Engineer: The binder, a nanobody numbered sequentially, covers a strand edge and neighbouring helices on a RelE/StbE toxin from a Candidatus Saccharibacteria bacterium.

Target: MKAKLVFTKKAQKELGRLDAQTRKRIAIKLQYYLEQEKPLEHARPLVHSSLGSFRFRVGHYRIAFDKEGSKYVVVSVIHRKNAYKK

Starting binder: QVQLVESGGGSVQAGGSLRLSCAASGSTYTPQNLGWFRQAPGKEREGVAALLRLLRETYYANSVKGRFTVSLDNAKNTVYLQMNSLKPEDTALYYCAADLAVRDRLLRPESYAYWGQGTQVTVSA

The two are predicted to dock like this:
């Protein structure tokens, strides 16, 4: 099964606040990672985090997501300097 | 899970305009593929216009380029199809379609899991 990329309403809203160039860079990188044979090799596991089970880094942004079968559910998109305040 | 409700169909003379709306609800995930399809009697359903939310990209069938515009109101989670310079050959039942995942080939019906019940557009000569 091919990996499927979906977004929570929260993550979509966070993406919407970014400028067009940054949003495009994130989208391209996410699609690139998820097209790989082993997408999770590009992710770091998050233990005991309400922000999701895994994280990609794209520039100054951290993209938290959960894996649900063949779906990769993006749950947050935040600047790295804000990742530790919550 | 995703519920799609079309509106805005009706009858219009050739050269006229209509604006279709499609409200999406009922899912915790934000739909990424948003499309408009149409089916005339005796013909196969065809893709008309589509939008990929992730990249804010739009796609059009050649037969409607320059006349139709798809757009999205993020706050209302509502997709619009503005149809200008309508022709009798645009007469069809118009469907809104959505998929939660990012997919390619947005003018193909196989790229969509959820469908509205359709709204009729009739263009008289």
């Amino acid at each position: 099964m091919k990996a499927k990329l979906v977004f929570t309403k929260k993550a979509q809203k966070e993406l919407g606040r970014l400028d067009a160039q940054t949003r495009k860079r994130i989208a391209i990188k996410l699609q690139y990672y998820l097209e790989q044979e082993k997408p999770l090799e590009h992710a770091r596991p998050l233990v005991h985090s309400s922000l999701g089970s895994f994280r990609f880094r794209v520039g100054h942004y951290r993209i938290a997501f959960d894996k649900e079968g063949s779906k990769y559910v993006v749950v947050s998109v935040i600047h790295r300097k804000n990742a530790y305040k919550k | 899970q995703v519920q799609l409700v079309e509106s805005g169909g009706g009858s219009v003379q050739a050269g006229g305009s209509l604006r279709l709306s499609c409200a999406a609800s009922g899912s915790t995930y934000t739909p990424q593929n948003l499309g408009w399809f149409r089916q005339a009697p005796g013909k196969e359903r065809e893709g008309v216009a589509a939008l990929l939310r992730l990249l804010r990209e739009t796609y059009y069938a050649n037969s409607v380029k320059g006349r139709f515009t798809v757009s999205l109101d993020n706050a209302k989670n509502t997709v619009y199809l503005q149809m200008n310079s309508l022709k009798p050959e645009d007469t069809a039942l118009y469907y809104c379609a959505a998929d939660l995942a990012v997919r390619d080939r947005l003018l193909r019906p196989e790229s969509y899991a959820y469908w509205g019940q359709g709204t009729q557009v009739t263009v008289s000569a």

Analyst: These structures and outcomes are model predictions, so experiments might disagree.

Engineer: Could arginine 53 to glycine with valine 102 to alanine tighten the binder's hold?

Analyst: No, a far looser hold is predicted, with no reliable pose. Arg53 rests on target Gln12, and Val102 pairs backbones with target Leu5 and packs against it. Shrinking both probably removes support.

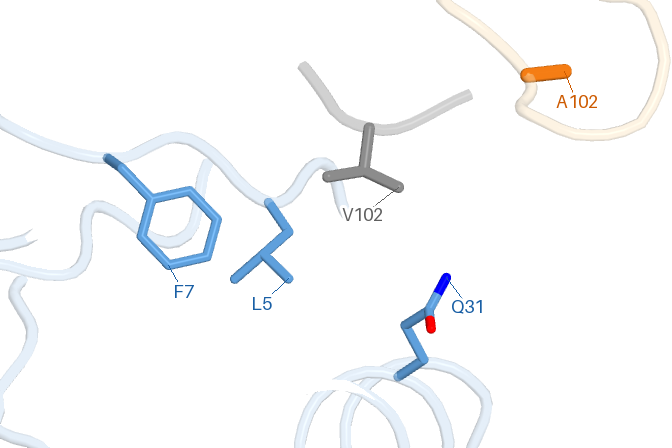
Valine 102 to alanine near target Leu5, overlaid on the earlier pose, with old side chains gray, new orange and target residues blue. Here and below, any dashes link polar atoms that lie close in one sampled model; the description keeps to bonds found in a majority of the models.

Engineer: Is the mutant with glutamine 32 to glutamate and arginine 56 to leucine worse than the start?

Analyst: Yes, far worse in prediction, and its placement is uncertain. Gln32 touches target Phe7 and hydrogen-bonds to Gln12. Glutamate's charge may cost more there than is gained by removing Arg56 from beside target Arg23.

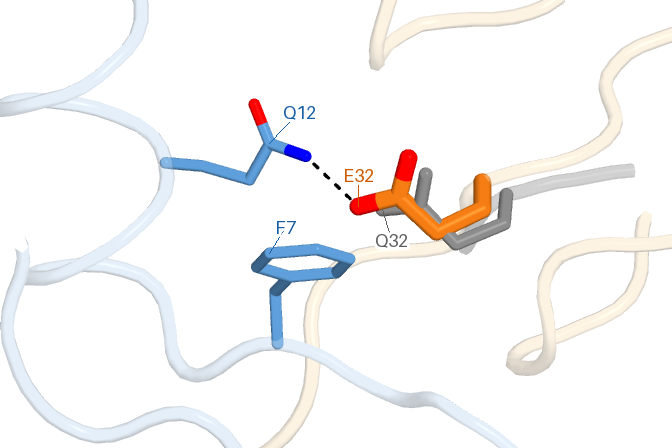
Glutamine 32 to glutamate near target Phe7 and Gln12.

Engineer: Does leucine 54 to valine with arginine 56 to tyrosine make a weaker or stronger partner?

Analyst: Much weaker, the model suggests, with no dependable pose. Leu54 lies against target Phe7 and Ala27, which valine may be too short to reach.

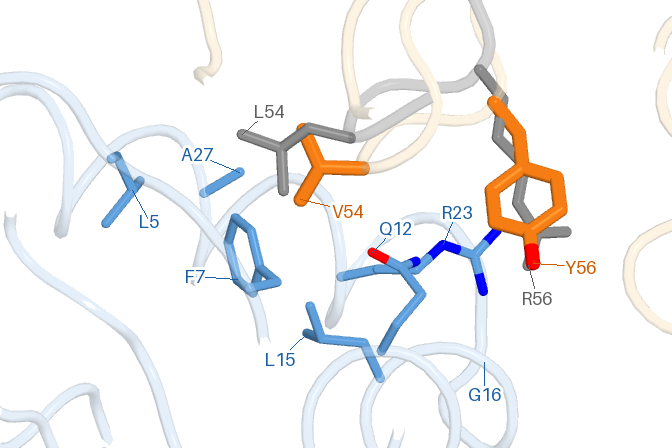
Leucine 54 to valine and arginine 56 to tyrosine near target Phe7, Arg23 and Ala27.

Engineer: Does binding get worse or better with arginine 53 to asparagine and glutamate 57 to aspartate?

Analyst: Better, the model predicts, so this becomes the working design. Asn53 hydrogen-bonds to target Gln12, where arginine only packed. That amide pairing is the likelier cause, since neither residue at 57 makes lasting contact.

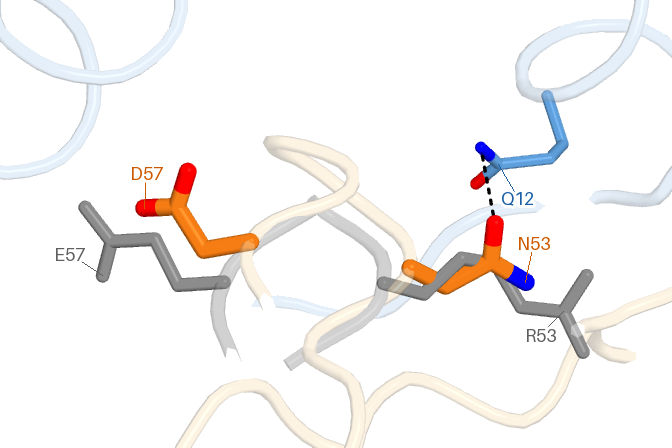
Arginine 53 to asparagine and glutamate 57 to aspartate, with target Gln12.

Engineer: Your verdict on tyrosine 29 to lysine with threonine 30 to isoleucine: tighter, looser or the same?

Analyst: Far looser, as modelled, without a settled pose. Tyr29 covers target Val6, Phe7, Thr8 and Val73 and hydrogen-bonds to Glu68, while Thr30 pairs backbones with Phe7. Lysine may suit that largely nonpolar patch poorly.

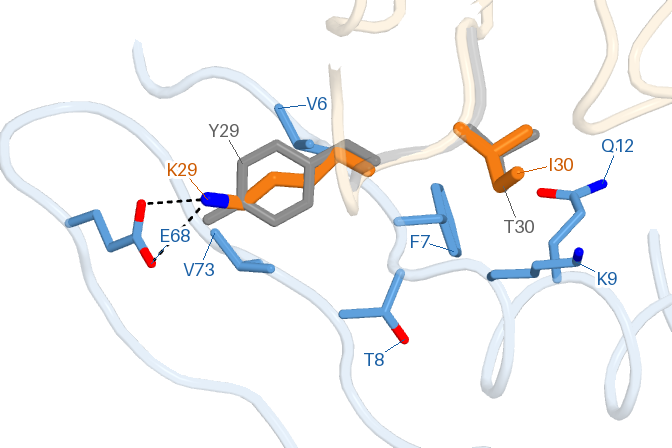
Tyrosine 29 to lysine and threonine 30 to isoleucine near target Val6, Phe7 and Gln12.

Engineer: Could serine 27 to aspartate with tyrosine 29 to serine strengthen the grip?

Analyst: No, a much weaker grip is expected, and the pose is unresolved. Ser27 only grazes target Lys9, so I suspect the loss of Tyr29's packing.

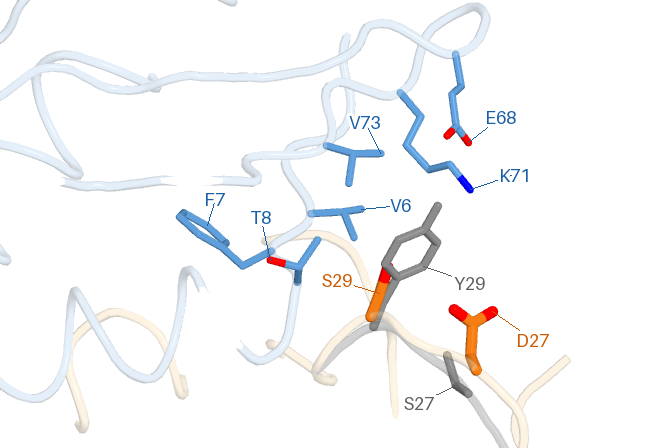
Serine 27 to aspartate and tyrosine 29 to serine near target Val6 and Thr8.

Engineer: Is tyrosine 29 to tryptophan with threonine 30 to asparagine worse than the working design?

Analyst: Yes, predicted to be far worse, with no trustworthy placement. Tryptophan may crowd the target strand, or asparagine may unsettle Thr30's pairing with it.

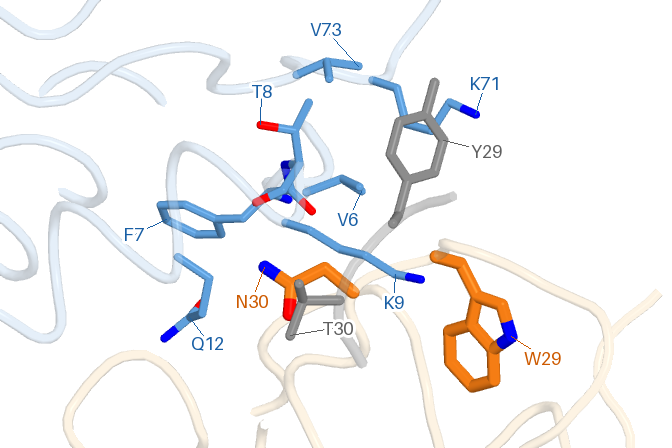
Tyrosine 29 to tryptophan and threonine 30 to asparagine near target Val6 and Phe7, overlaid on the earlier pose.

Engineer: Is the mutant with leucine 54 to phenylalanine and alanine 101 to asparagine a weaker or stronger partner?

Analyst: Much weaker, by prediction, and its pose is unclear. Both side chains grow where they already touch the target, Leu54 at Phe7 and Ala27, and Ala101 at Lys4, so crowding is plausible.

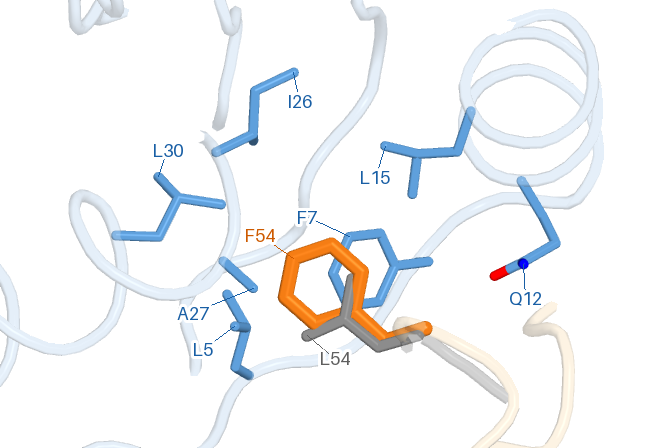
Leucine 54 to phenylalanine near target Phe7 and Ala27.

Engineer: Does binding worsen or improve with tyrosine 29 to glutamate and valine 102 to threonine?

Analyst: It is expected to worsen sharply, with no firm pose. Glutamate could repel target Glu68, and threonine brings a hydroxyl to the greasy contact with target Leu5.

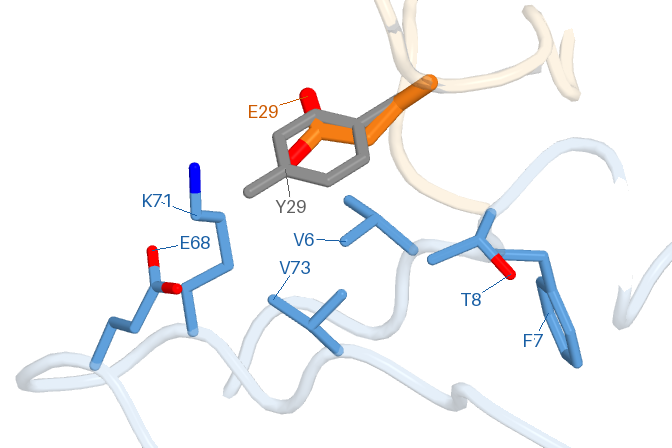
Tyrosine 29 to glutamate near target Val6 and Glu68.

Engineer: What is the verdict on tyrosine 29 to leucine with arginine 56 to methionine?

Analyst: Tighter, as computed, and the working design takes both. Leu29 keeps only target Val6 and Thr8, but binder Thr28 gains a backbone hydrogen bond with target Lys9. Met56 makes no lasting contact, yet removing the positive charge beside target Arg23 may help.

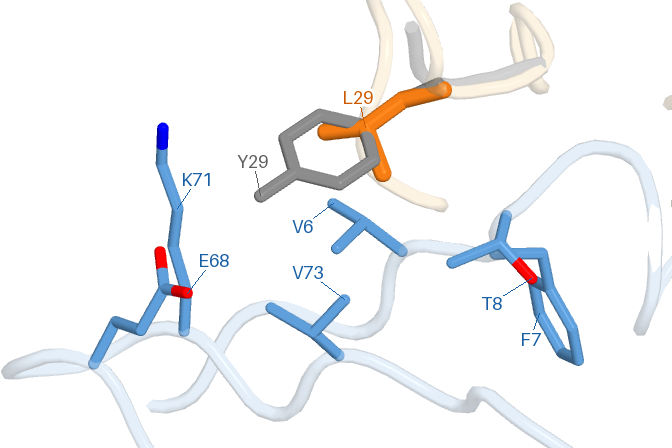
Tyrosine 29 to leucine near target Val6 and Thr8.

Engineer: Could leucine 55 to alanine with aspartate 104 to lysine give a tighter hold?

Analyst: Yes, a tighter hold is predicted, and both carry forward. Ala55 keeps target Lys24 but gives up Ala27, while Lys104 forms a salt bridge with target Glu35, where aspartate had no steady partner. Binder Asp57 now pairs with Lys24, Leu54 reaches Gln31, and Asn53 adds a backbone hydrogen bond with Gln12, though Thr28 loses its bond. The smaller alanine may let the loop settle closer.

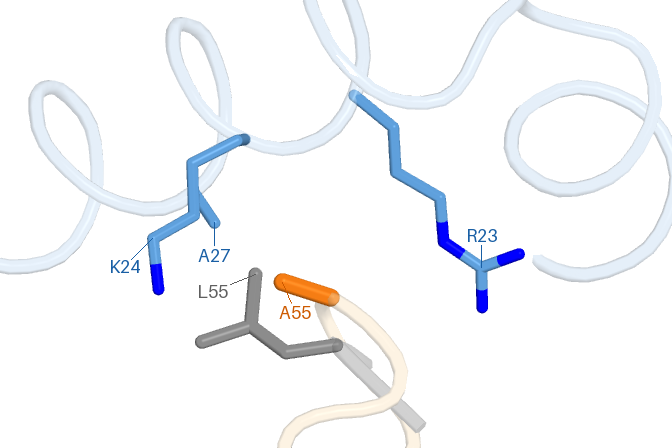
Leucine 55 to alanine near target Arg23, Lys24 and Ala27.

Engineer: Is alanine 55 to serine with valine 102 to isoleucine worse than the working design?

Analyst: Yes, the prediction is worse. Ser55 merely brushes the target helix where alanine packed on Lys24. Ile102 keeps target Leu5, but both it and binder Leu54 lose Gln31, suggesting a less snug fit.

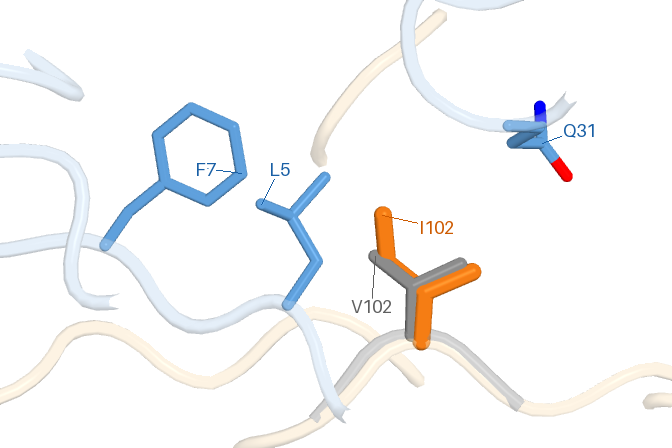
Valine 102 to isoleucine near target Leu5 and Gln31.

Engineer: Does leucine 54 to tyrosine with aspartate 57 to glutamate make a weaker or stronger partner?

Analyst: Much weaker, the model indicates. Tyr54 adds target Leu5, Leu30 and a hydrogen bond to Gln31, and binder Thr28 regains its bond. But Glu57 loses the salt bridge to target Lys24, Asn53 its backbone bond with Gln12, and Ala101 its contact with Lys4. The ring may gain contacts by displacing its neighbours.

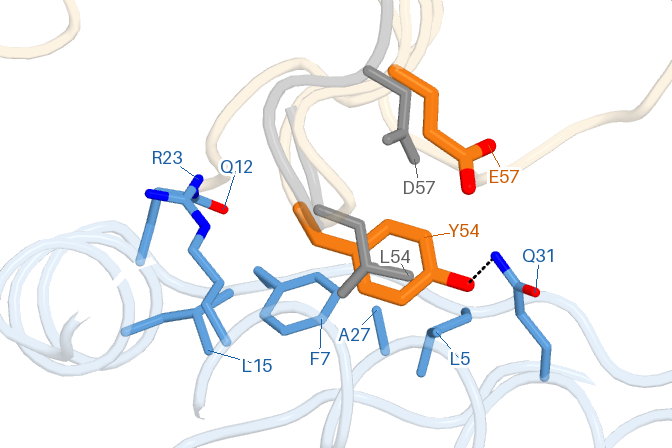
Leucine 54 to tyrosine and aspartate 57 to glutamate near target Phe7, Ala27 and Gln31.

Engineer: Does binding get worse or better with leucine 29 to isoleucine and asparagine 53 to glycine?

Analyst: Far worse, as modelled, with no convincing pose. Glycine lacks the amide that bonds to target Gln12, and isoleucine's earlier branch may fit poorly against target Val6 and Thr8.

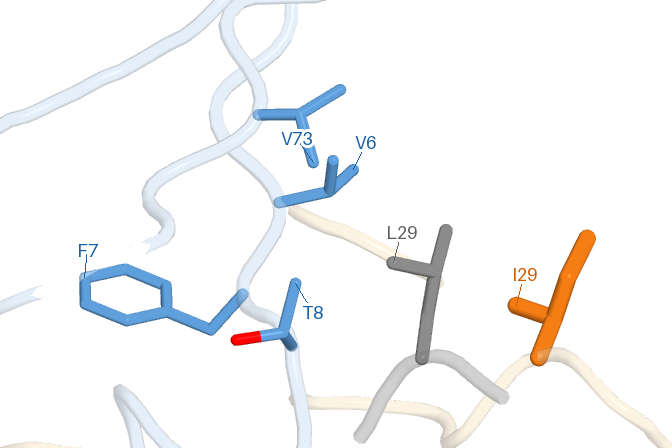
Leucine 29 to isoleucine near target Val6 and Thr8, overlaid on the earlier pose.

Engineer: Tighter, looser or the same for asparagine 53 to histidine with valine 102 to isoleucine?

Analyst: Far looser, in prediction. His53 only leans on target Gln12, losing the hydrogen bonds there and to Arg23. Ile102 keeps its backbone pairing with target Leu5 but loses its packing. Binder Leu54 trades Arg23 and Gln31 for Leu15, and Thr28's restored bond apparently cannot compensate.

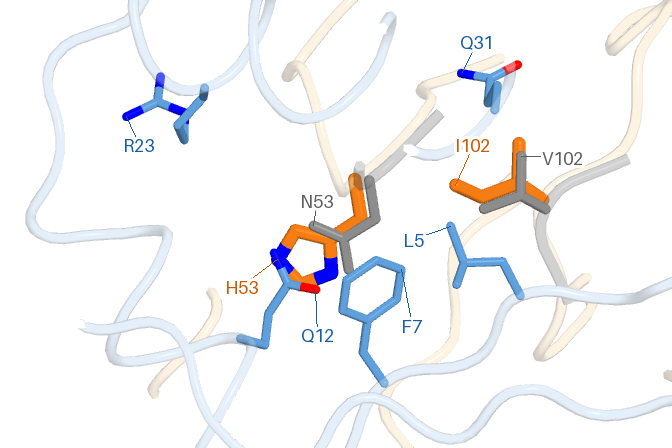
Asparagine 53 to histidine and valine 102 to isoleucine near target Leu5, Gln12 and Gln31.

Engineer: Could leucine 29 to valine with glutamine 32 to tryptophan tighten the hold?

Analyst: No, a far looser hold is expected, with the placement in doubt. Valine shortens the reach toward target Val6 and Thr8, and bulky tryptophan probably cannot reproduce Gln32's bond to target Gln12.

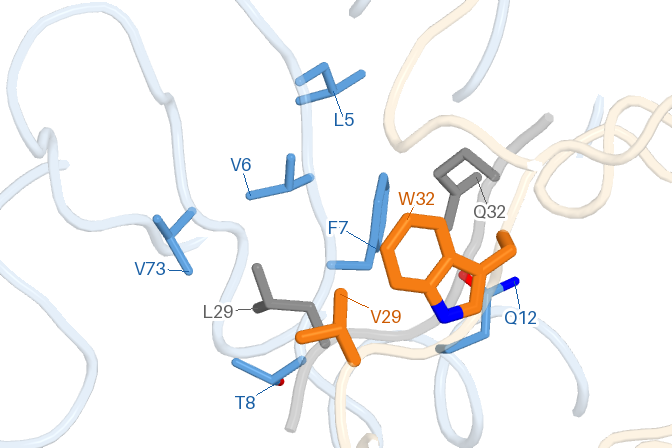
Leucine 29 to valine and glutamine 32 to tryptophan near target Val6, Phe7 and Gln12, overlaid on the earlier pose.

Engineer: Is leucine 54 to glutamine with methionine 56 to glutamate worse than the working design?

Analyst: Yes, far worse by prediction, with no stable pose. Met56 hardly meets target Arg23, so the likelier cost is a polar amide against target Phe7 and Ala27.

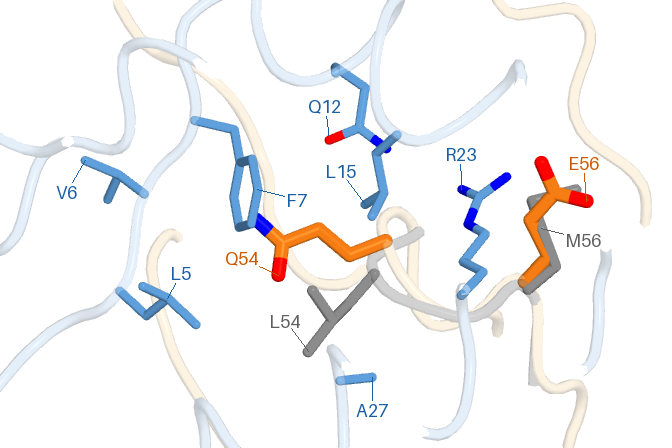
Leucine 54 to glutamine and methionine 56 to glutamate near target Phe7, Arg23 and Ala27, overlaid on the earlier pose.

Engineer: Which design is best overall?

Analyst: The one carrying Leu29, Asn53, Ala55, Met56, Asp57 and Lys104. It has a confidently modelled interface and is predicted to bind far better than the start.

Its sequence: QVQLVESGGGSVQAGGSLRLSCAASGSTLTPQNLGWFRQAPGKEREGVAALLNLAMDTYYANSVKGRFTVSLDNAKNTVYLQMNSLKPEDTALYYCAADLAVRKRLLRPESYAYWGQGTQVTVSA

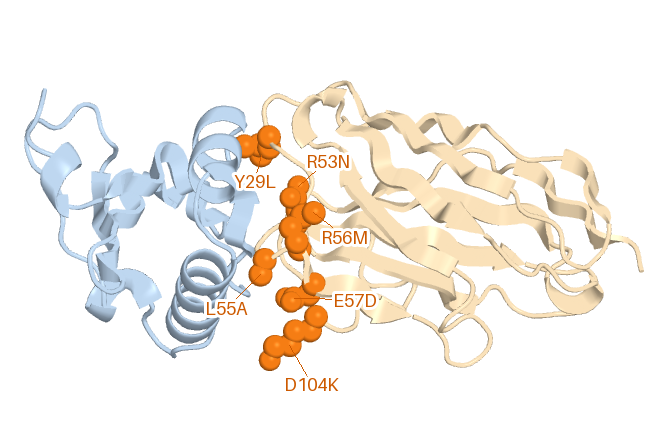
The whole final complex, target pale blue and binder pale orange, with side chains that differ from the start as orange spheres.

Engineer: What does this target want from a binder?

Analyst: Mutations come in pairs, so individual credit is inferred. The predictions favor backbone pairing along the target strand, from binder Thr30 to Phe7 and Val102 to Leu5. They favor moderate nonpolar side chains: Leu29 on target Val6 and Thr8, Leu54 on Phe7 and Ala27, and valine at 102, with small alanines at 55 and 101. Target Gln12 suits the amides of binder Gln32 and Asn53. Opposite charges complete the interface, with binder Asp57 facing Lys24, Lys104 facing Glu35, and a neutral residue at 56 near Arg23.

The predictions argue against glycine or histidine at 53, isoleucine at 102, polar or charged replacements at 29, and rings, a shorter chain or a polar group at 54.